# Side-chain replacements in a nanobody against a Collinsella ATPase

The target was an ATPase from Collinsella, possibly a single domain of it: MGDLEIDFVAGRGGKPHYYQVALSVLDEATLRRELRPLELLGDAYPKTLLTLDRIGATDHNGIEQRSLVDWLLT

The starting binder was a 118-residue nanobody (VHH): QVQLQESGGGLVQAGGSLRLSCAASGSLATISFTGWYRQAPGKEREFVAAIFSGGVTDYADSVKGRFTISRDNAKNTVYLQMNSLKPEDTAVYYCAVLFFRDIENAYWGQGTQVTVSS

Modelled complex:
């Protein structure tokens, strides 16, 4: 984890929720780059990739991907 | 303490223009995202436009080409320039901001009414 950065960590009472924020991950190489920090955490705490892409919510092996603009509505 | 002040709404005839302002108390260097949303009577709140901390912008398809979001770093203010307004743009317009390191706590303004008459 030393060289990897998670954009945001949120949570309560020692139960983190990890977020990675990106402009777009429609490009496969970019997607893999943005997912890697979350994949390497190795724990079962929630992990979410937020992007400006306007596609429906999707999942990458337990890592949720959501539109940032829609996420703000919830 | 974060405060958002929206302004610039009003009554305008179809085809007209308005410029909305969202002034934040605090440094814009710490803001990750500023977005404009709108809610018409009887409808769900919907996305309009956003500007990301790096200057990248995004727009809903319904406003693309007519609306422009911009940021004035000197005034710590984000603007929404609305051109070629249509009656269907009538809504309460809200700004929302996310600060770096506080992503789960979005801050919303109180809203400004935009009314477009035909």
């Amino acid at each position: 984890m030393g060289d990897l950065e998670i954009d945001f960590v949120a949570g309560r009472g020692g139960k983190p929720h990890y977020y990675q924020v990106a402009l777009s991950v429609l490009d496969e190489a970019t997607l893999r780059r943005e997912l890697r920090p979350l994949e390497l955490l190795g724990d079962a705490y929630p992990k979410t990739l937020l992007t400006l892409d306007r596609i429906g919510a999707t999942d990458h092996n337990g890592i949720e991907q959501r539109s940032l603009v829609d996420w703000l509505l919830t | 303490q974060v405060q958002l002040q929206e302004s610039g709404g009003g009554l305008v005839q179809a085809g007209g223009s308005l410029r909305l302002s969202c002034a934040a108390s605090g440094s814009l260097a710490t803001i990750s995202f500023t977005g404009w949303y709108r809610q018409a009577p009887g409808k769900e709140r919907e996305f309009v436009a956003a500007i990301f901390s790096g200057g990248v912008t995004d727009y809903a398809d319904s406003v693309k080409g007519r609306f422009t979001i911009s940021r004035d770093n000197a005034k710590n203010t984000v603007y929404l320039q609305m051109n070629s307004l249509k009656p269907e743009d009538t809504a309460v317009y809200y700004c929302a901001v996310l600060f770096f390191r506080d992503i789960e706590n979005a801050y919303w303004g109180q809203g400004t009414q935009v009314t477009v008459s035909s």

The site was largely hydrophobic. The target's helices supplied Leu68, Val69, Trp71, Leu72 and Leu73, and its strands Tyr19, Val21 and Leu50. Its loops added Leu4, Val9, Leu23 and Leu52, along with the polar Arg12, His17 and Arg54.

All structures and effects here came from computation, and none from experiment. Numbering runs sequentially along each chain, not by an antibody scheme, and every replacement was made in the binder.

## Phe52Arg + Glu104Trp

The first design put a positive charge in CDR2 and traded a CDR3 acid for a large aromatic ring. The starting nanobody had no reliable placement on the target, so neither old residue had assignable contacts. The predicted effect was negative. The variant could not be placed reliably either, leaving the decline unexplained, and the start remained the working design.

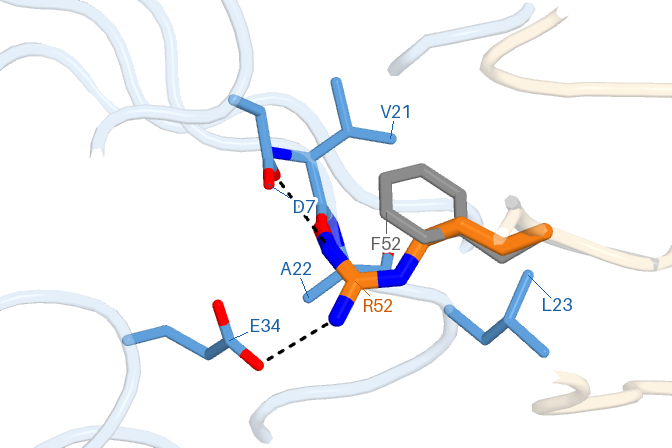
Phe52Arg near target Val21, Leu23 and Glu34, with the old binder laid onto the new pose (old side chain gray, new orange, target residues blue). Only one of the repeated predictions is pictured each time, with dashes for its possible hydrogen bonds; the description keeps to bonds found in a majority of the models.

## Phe33Ile + Val56Tyr

CDR1 lost an aromatic ring and CDR2 gained one, again at positions with no known partners. The pair was predicted to be helpful and entered the working design. A defined pose emerged, with Tyr56 against target Met1, Leu23 and Leu52, and Ile33 grazing target Leu52 and Leu72. Tyrosine may have covered loop leucines beyond valine's reach, though either replacement could have driven the gain.

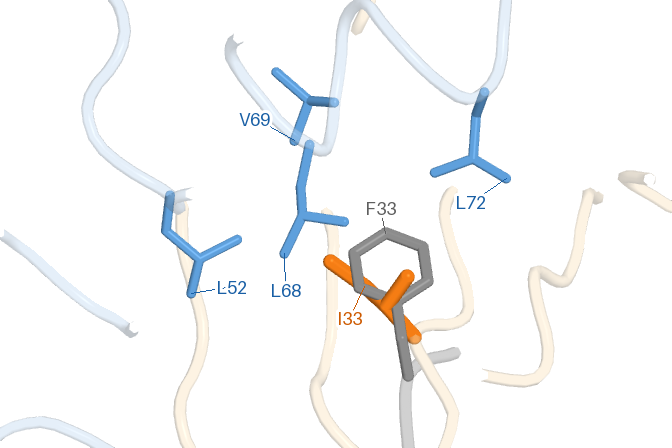
Phe33Ile among target Leu52, Leu68, Val69 and Leu72.

## Ala50Trp + Arg101Ile

Ala50 in CDR2 had only brushed target Val69, and Arg101 in CDR3 had done the same with target Phe8. Replacing both was predicted to be harmless but no advance, so neither was kept. Trp50 rested on target Leu52 and Val69, Ile33 settled against target Leu72, and Ile101 stayed marginal. Tyr56, however, lost its packing with target Leu52, so gains and losses may have cancelled.

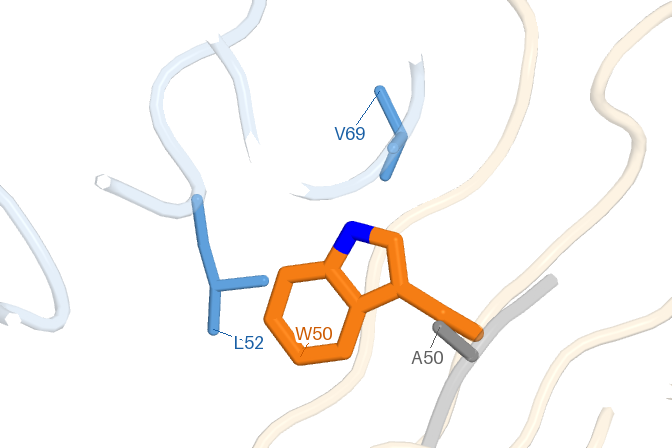
Ala50Trp beside target Leu52 and Val69.

## Gly54Asp + Asp58Leu

In CDR2, Gly54 had skimmed target Met1, while Asp58 lay against target Arg54 in a salt bridge. This design was far less likely to bind, by the model, and was dropped. No dependable pose remained. Leucine cannot pair with arginine's charge, which offered one explanation, but the loop may also have needed glycine's flexibility.

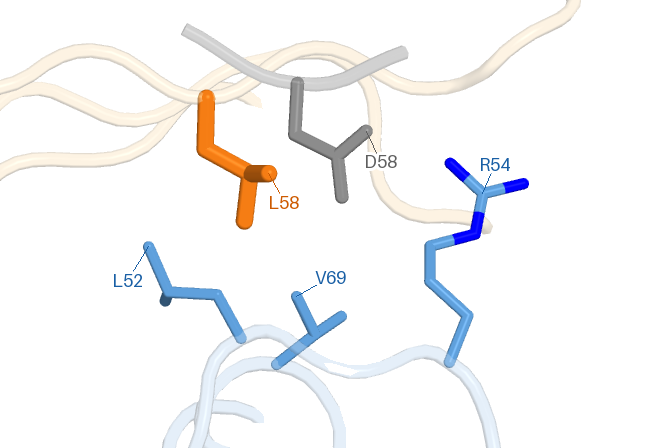
Asp58Leu near target Leu52, Arg54 and Val69.

## Phe100Tyr + Glu104Pro

In CDR3, Phe100 had nestled against target Ile6, Val21 and Leu68, and Glu104 had leaned on and hydrogen-bonded to target Tyr19. The predicted effect was strongly negative, and the working design stood. The variant had no trustworthy placement. A hydroxyl may have been costly among nonpolar side chains, while proline could not supply glutamate's hydrogen bond.

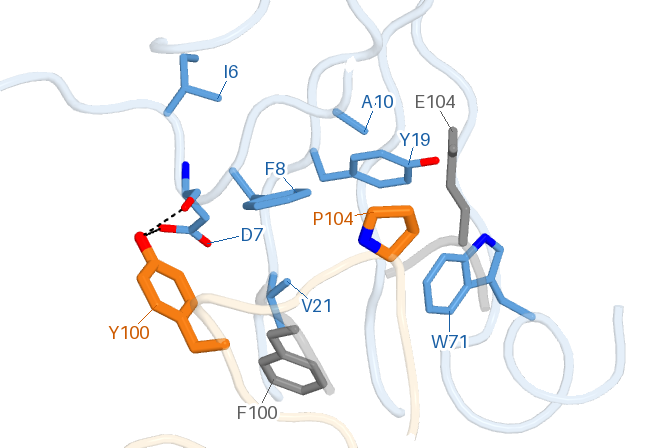
Phe100Tyr + Glu104Pro with target Ile6, Phe8, Tyr19 and Val21.

## Tyr59Trp + Leu98Tyr

Tyr59 in CDR2 had made a backbone hydrogen bond with target Arg54, and Leu98 in CDR3 had pressed against target Leu72. Enlarging both was expected to reduce affinity sharply, so the pair was discarded. The model no longer settled on a pose. A polar ring may have fitted poorly where two leucines had met, although Trp59 could have contributed.

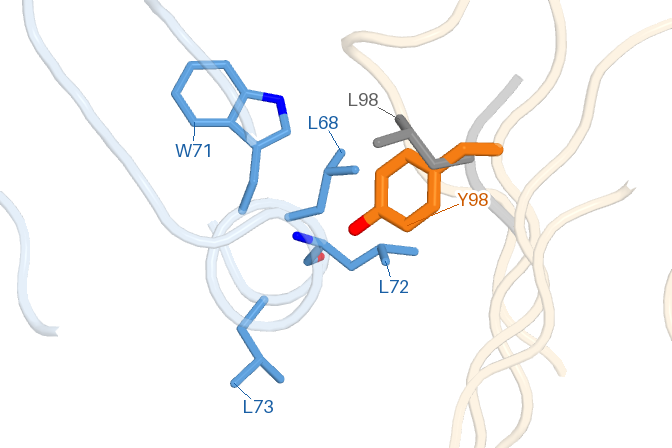
Leu98Tyr laid onto the earlier design's pose, near target Leu68, Trp71, Leu72 and Leu73.

## Tyr56Asp + Ile103Gly

Tyr56 had covered target Met1, Leu23 and Leu52. Ile103 in CDR3 had packed against target Tyr19 and Leu50, with a backbone hydrogen bond to target Trp71. The replacements were predicted to be very harmful and were not kept. The pose became uncertain, plausibly because both loops had lost hydrophobic surface and an acid now faced leucines.

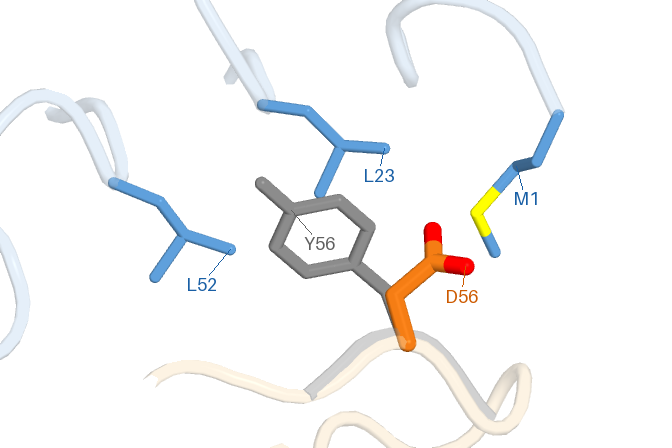
Tyr56Asp laid onto the earlier design's pose, beside target Met1, Leu23 and Leu52.

## Ile31Asn + Ala106Pro

Ile31 in CDR1 had made glancing contact with target Ile6, and Ala106 in CDR3 had sat against target Leu72. The resulting nanobody was more likely to bind, by the model, and became the working design. Asn31 had no lasting partner, while Pro106 still met target Leu72. The contacts did not explain the gain. Proline may have stiffened CDR3, or asparagine may have suited an exposed position.

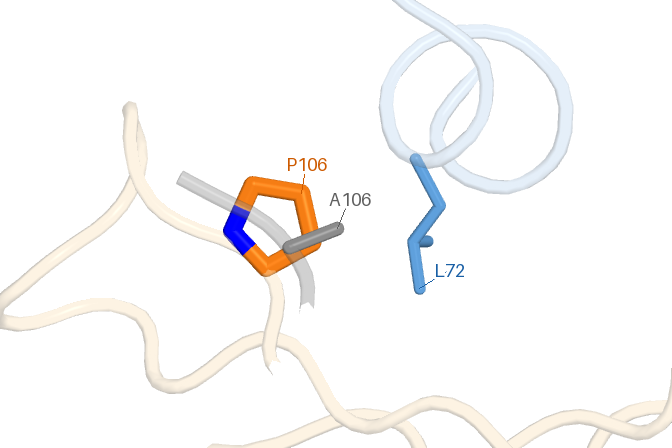
Ala106Pro beside target Leu72.

## Val97Asp + Ile103Asn

In CDR3, Val97 had just reached target Leu72, while Ile103 still engaged target Tyr19, Leu50 and Trp71. Making both polar had a large negative predicted effect, and both old residues stayed. No reliable pose was found. Asparagine is close to isoleucine in size, so lost hydrophobicity was a likely factor, as was the new charge at position 97.

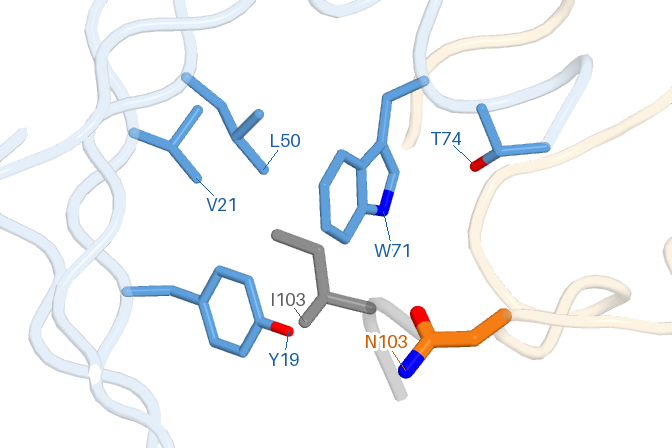
Ile103Asn laid onto the earlier design's pose, near target Tyr19, Leu50 and Trp71.

## Ile33Val + Ile103Trp

Ile33, by now resting on target Leu68, was shortened, and Ile103, against target Tyr19 and Leu50, was enlarged. This was expected to reduce affinity greatly and was rejected. The binder again lacked a credible placement. Position 103 may have needed isoleucine's shape as well as its hydrophobicity, though the trimming at 33 was not tested separately.

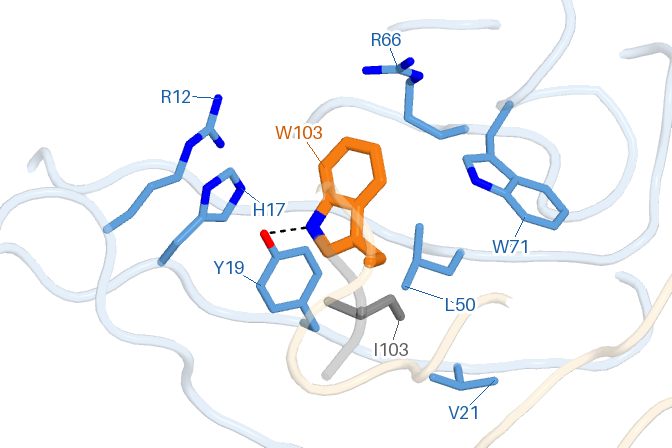
Ile103Trp among target Tyr19, Val21, Leu50 and Trp71.

## Asp58Tyr + Tyr59Asp

These CDR2 neighbours swapped identities. Both had held target Arg54, Asp58 by a salt bridge and Tyr59 by a backbone hydrogen bond. The swap was predicted to be very harmful and was set aside. Tyr58 packed against target Leu52, Arg54 and Val69 and hydrogen-bonded to the arginine, which Asp59 hardly reached. Binder Phe47, Phe100 and Trp108 lost their packing with target Arg54, Leu68 and Leu73, respectively. Apparently an acid one position along could not stand in for the original charge pair.

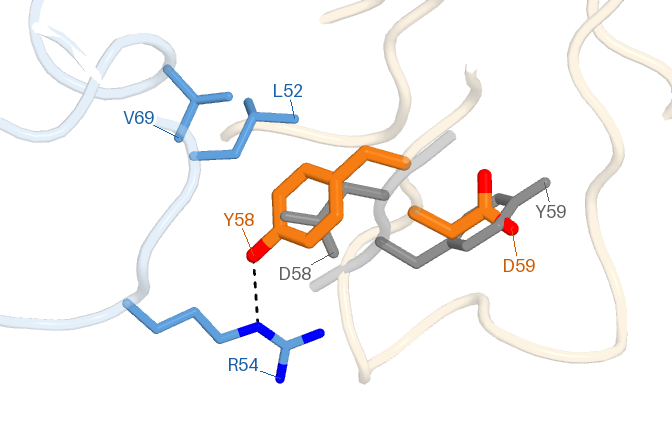
Asp58Tyr + Tyr59Asp near target Leu52, Arg54 and Val69.

## Ala50Trp + Phe100Val

Ala50 had lightly touched target Val69, and Phe100 had spanned target Phe8, Val21 and Leu68. By the model, this design was less likely to bind, and it was not adopted. Trp50 met target Val69 and Leu72, and binder Ala96 gained target Leu72, but Val100 retained only target Val21 and binder Trp108 lost target Leu73. Since Trp50 had been tolerated in another pairing, valine's shorter reach was the likelier cause.

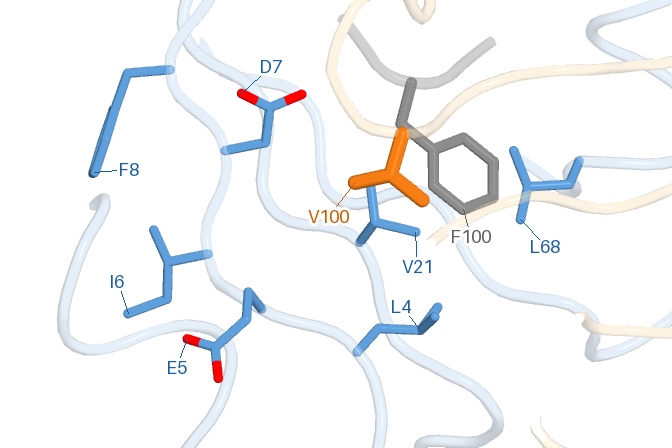
Phe100Val near target Phe8, Val21 and Leu68.

## Tyr59Asp + Leu98Phe

Tyr59 had provided its backbone hydrogen bond to target Arg54, and Leu98 its contact with target Leu72. The predicted effect was strongly negative, leaving the working design unchanged. No clear pose survived. Phenylalanine has no hydroxyl, so ring bulk may have been the shared problem with aromatics at 98, although position 59 had changed both times.

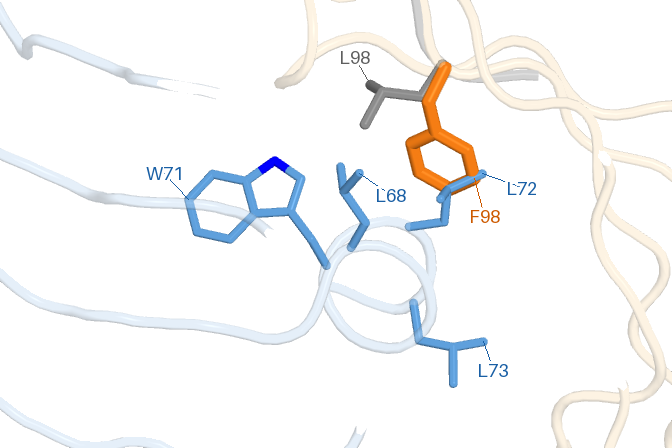
Leu98Phe laid onto the earlier design's pose, beside target Leu68, Trp71, Leu72 and Leu73.

## Asp58Tyr + Glu104Val

Asp58 had paired with target Arg54, while Glu104 had touched target Ala10 and Tyr19, hydrogen-bonding to the latter. Removing both acids was expected to reduce affinity substantially, so they were retained. Tyr58 lay on target Leu52 and Val69, and Val104 on target Tyr19, while binder Tyr59 and Lys64 no longer engaged target Arg54. Nonpolar contact seemed a poor substitute for the acids' polar interactions.

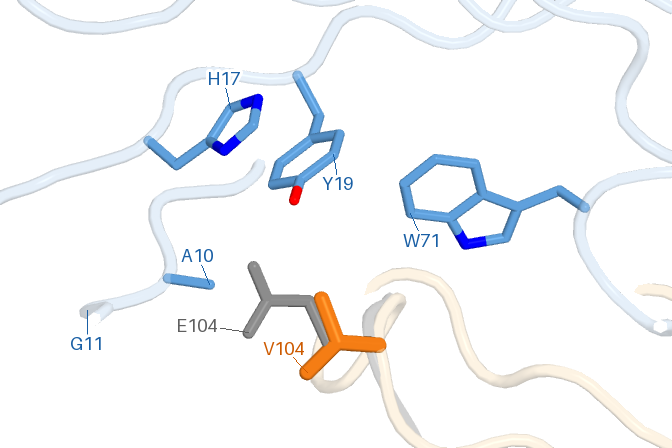
Glu104Val near target Ala10, His17 and Tyr19.

## Phe52Met + Asp102Asn

Phe52 in CDR2 had rested on target Leu23 and Leu52, whereas Asp102 in CDR3 had no consistent partner. These replacements were expected to enhance affinity and were carried forward. Met52 kept both leucines and added target Leu68, while Asn102 remained unengaged. Flexible methionine may have fitted the leucine cluster better than a rigid ring, though removing the charge at 102 could also have mattered.

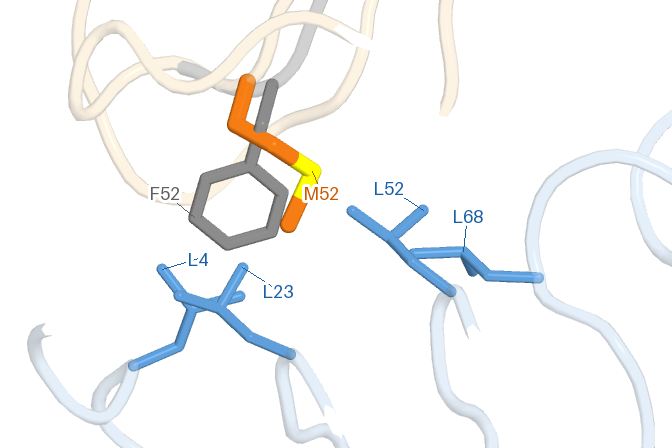
Phe52Met among target Leu4, Leu23, Leu52 and Leu68.

## Tyr59Glu + Arg101Glu

Tyr59 had still held its backbone hydrogen bond to target Arg54, and Arg101 had no persistent contact. The predicted effect was about neutral, and the working design stayed as it was. Glu59 made no stable contact, and Glu101 only grazed target Phe8. Both positions thus appeared tolerant, suggesting that the earlier losses involving 59 owed more to the accompanying replacements at 58 or 98.

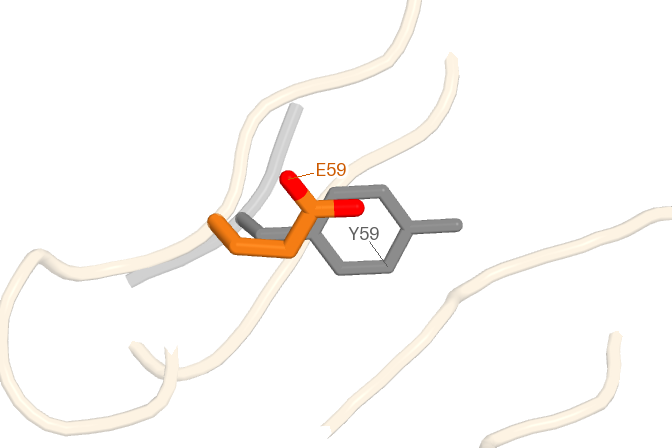
Tyr59Glu, with no target residue close enough to be drawn.

## Leu98Tyr + Phe100Tyr

Leu98 had lain against target Leu72, and Phe100 against target Leu4, Val21 and Leu68. With tyrosine at both positions, the nanobody was far less likely to bind, by the model, and the pair was dropped. Its placement was uncertain, as in the earlier designs containing either tyrosine. This nonpolar surface probably accommodated the added bulk or hydroxyls poorly.

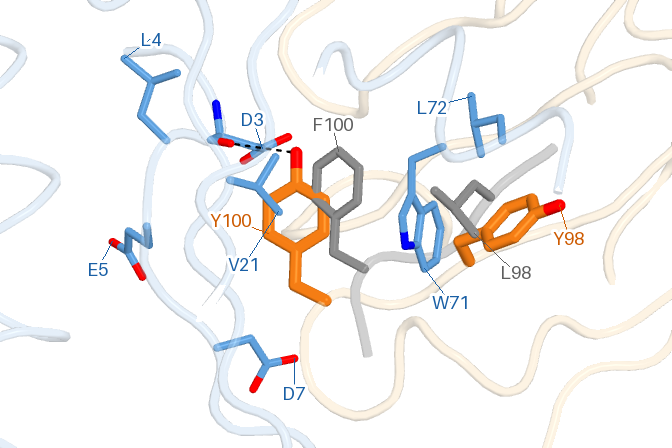
Leu98Tyr + Phe100Tyr near target Leu4, Val21, Trp71 and Leu72.

## The final design and what the target wants

The best design overall carried Ile31Asn + Phe33Ile + Phe52Met + Val56Tyr + Asp102Asn + Ala106Pro: QVQLQESGGGLVQAGGSLRLSCAASGSLATNSITGWYRQAPGKEREFVAAIMSGGYTDYADSVKGRFTISRDNAKNTVYLQMNSLKPEDTAVYYCAVLFFRNIENPYWGQGTQVTVSS

It was far more likely to bind than the start, by the model, although confidence in its predicted interface was only moderate.

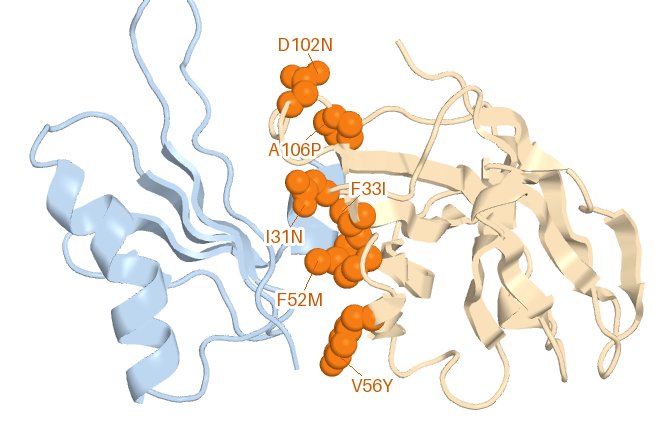
The whole final complex, with the target pale blue, the binder pale orange and side chains that differ from the start as orange spheres.

The predictions favored closely fitted hydrophobic side chains in CDR3: Leu98 and Pro106 on target Leu72, Phe100 on target Leu4, Val21 and Leu68, and Ile103 on target Tyr19 and Leu50. Binder Ile33, Met52 and Tyr56 together covered target Leu23, Leu52 and Leu68. The binder's framework residues Tyr37, Arg45, Phe47 and Trp108, which were never varied, lined target Val69, Leu72 and Leu73.

Around this core, the predictions favored two acids. Asp58 paired with target Arg54, and Glu104 paired with target Arg12 while hydrogen-bonding to target Tyr19. Binder positions 50, 59 and 101 seemed more forgiving.

The model disfavored designs that removed either acid, put an aromatic at 98, used tyrosine or valine at 100, or made 103 smaller, polar or bulkier. Because replacements always came in pairs, each of these single-position preferences remained an inference.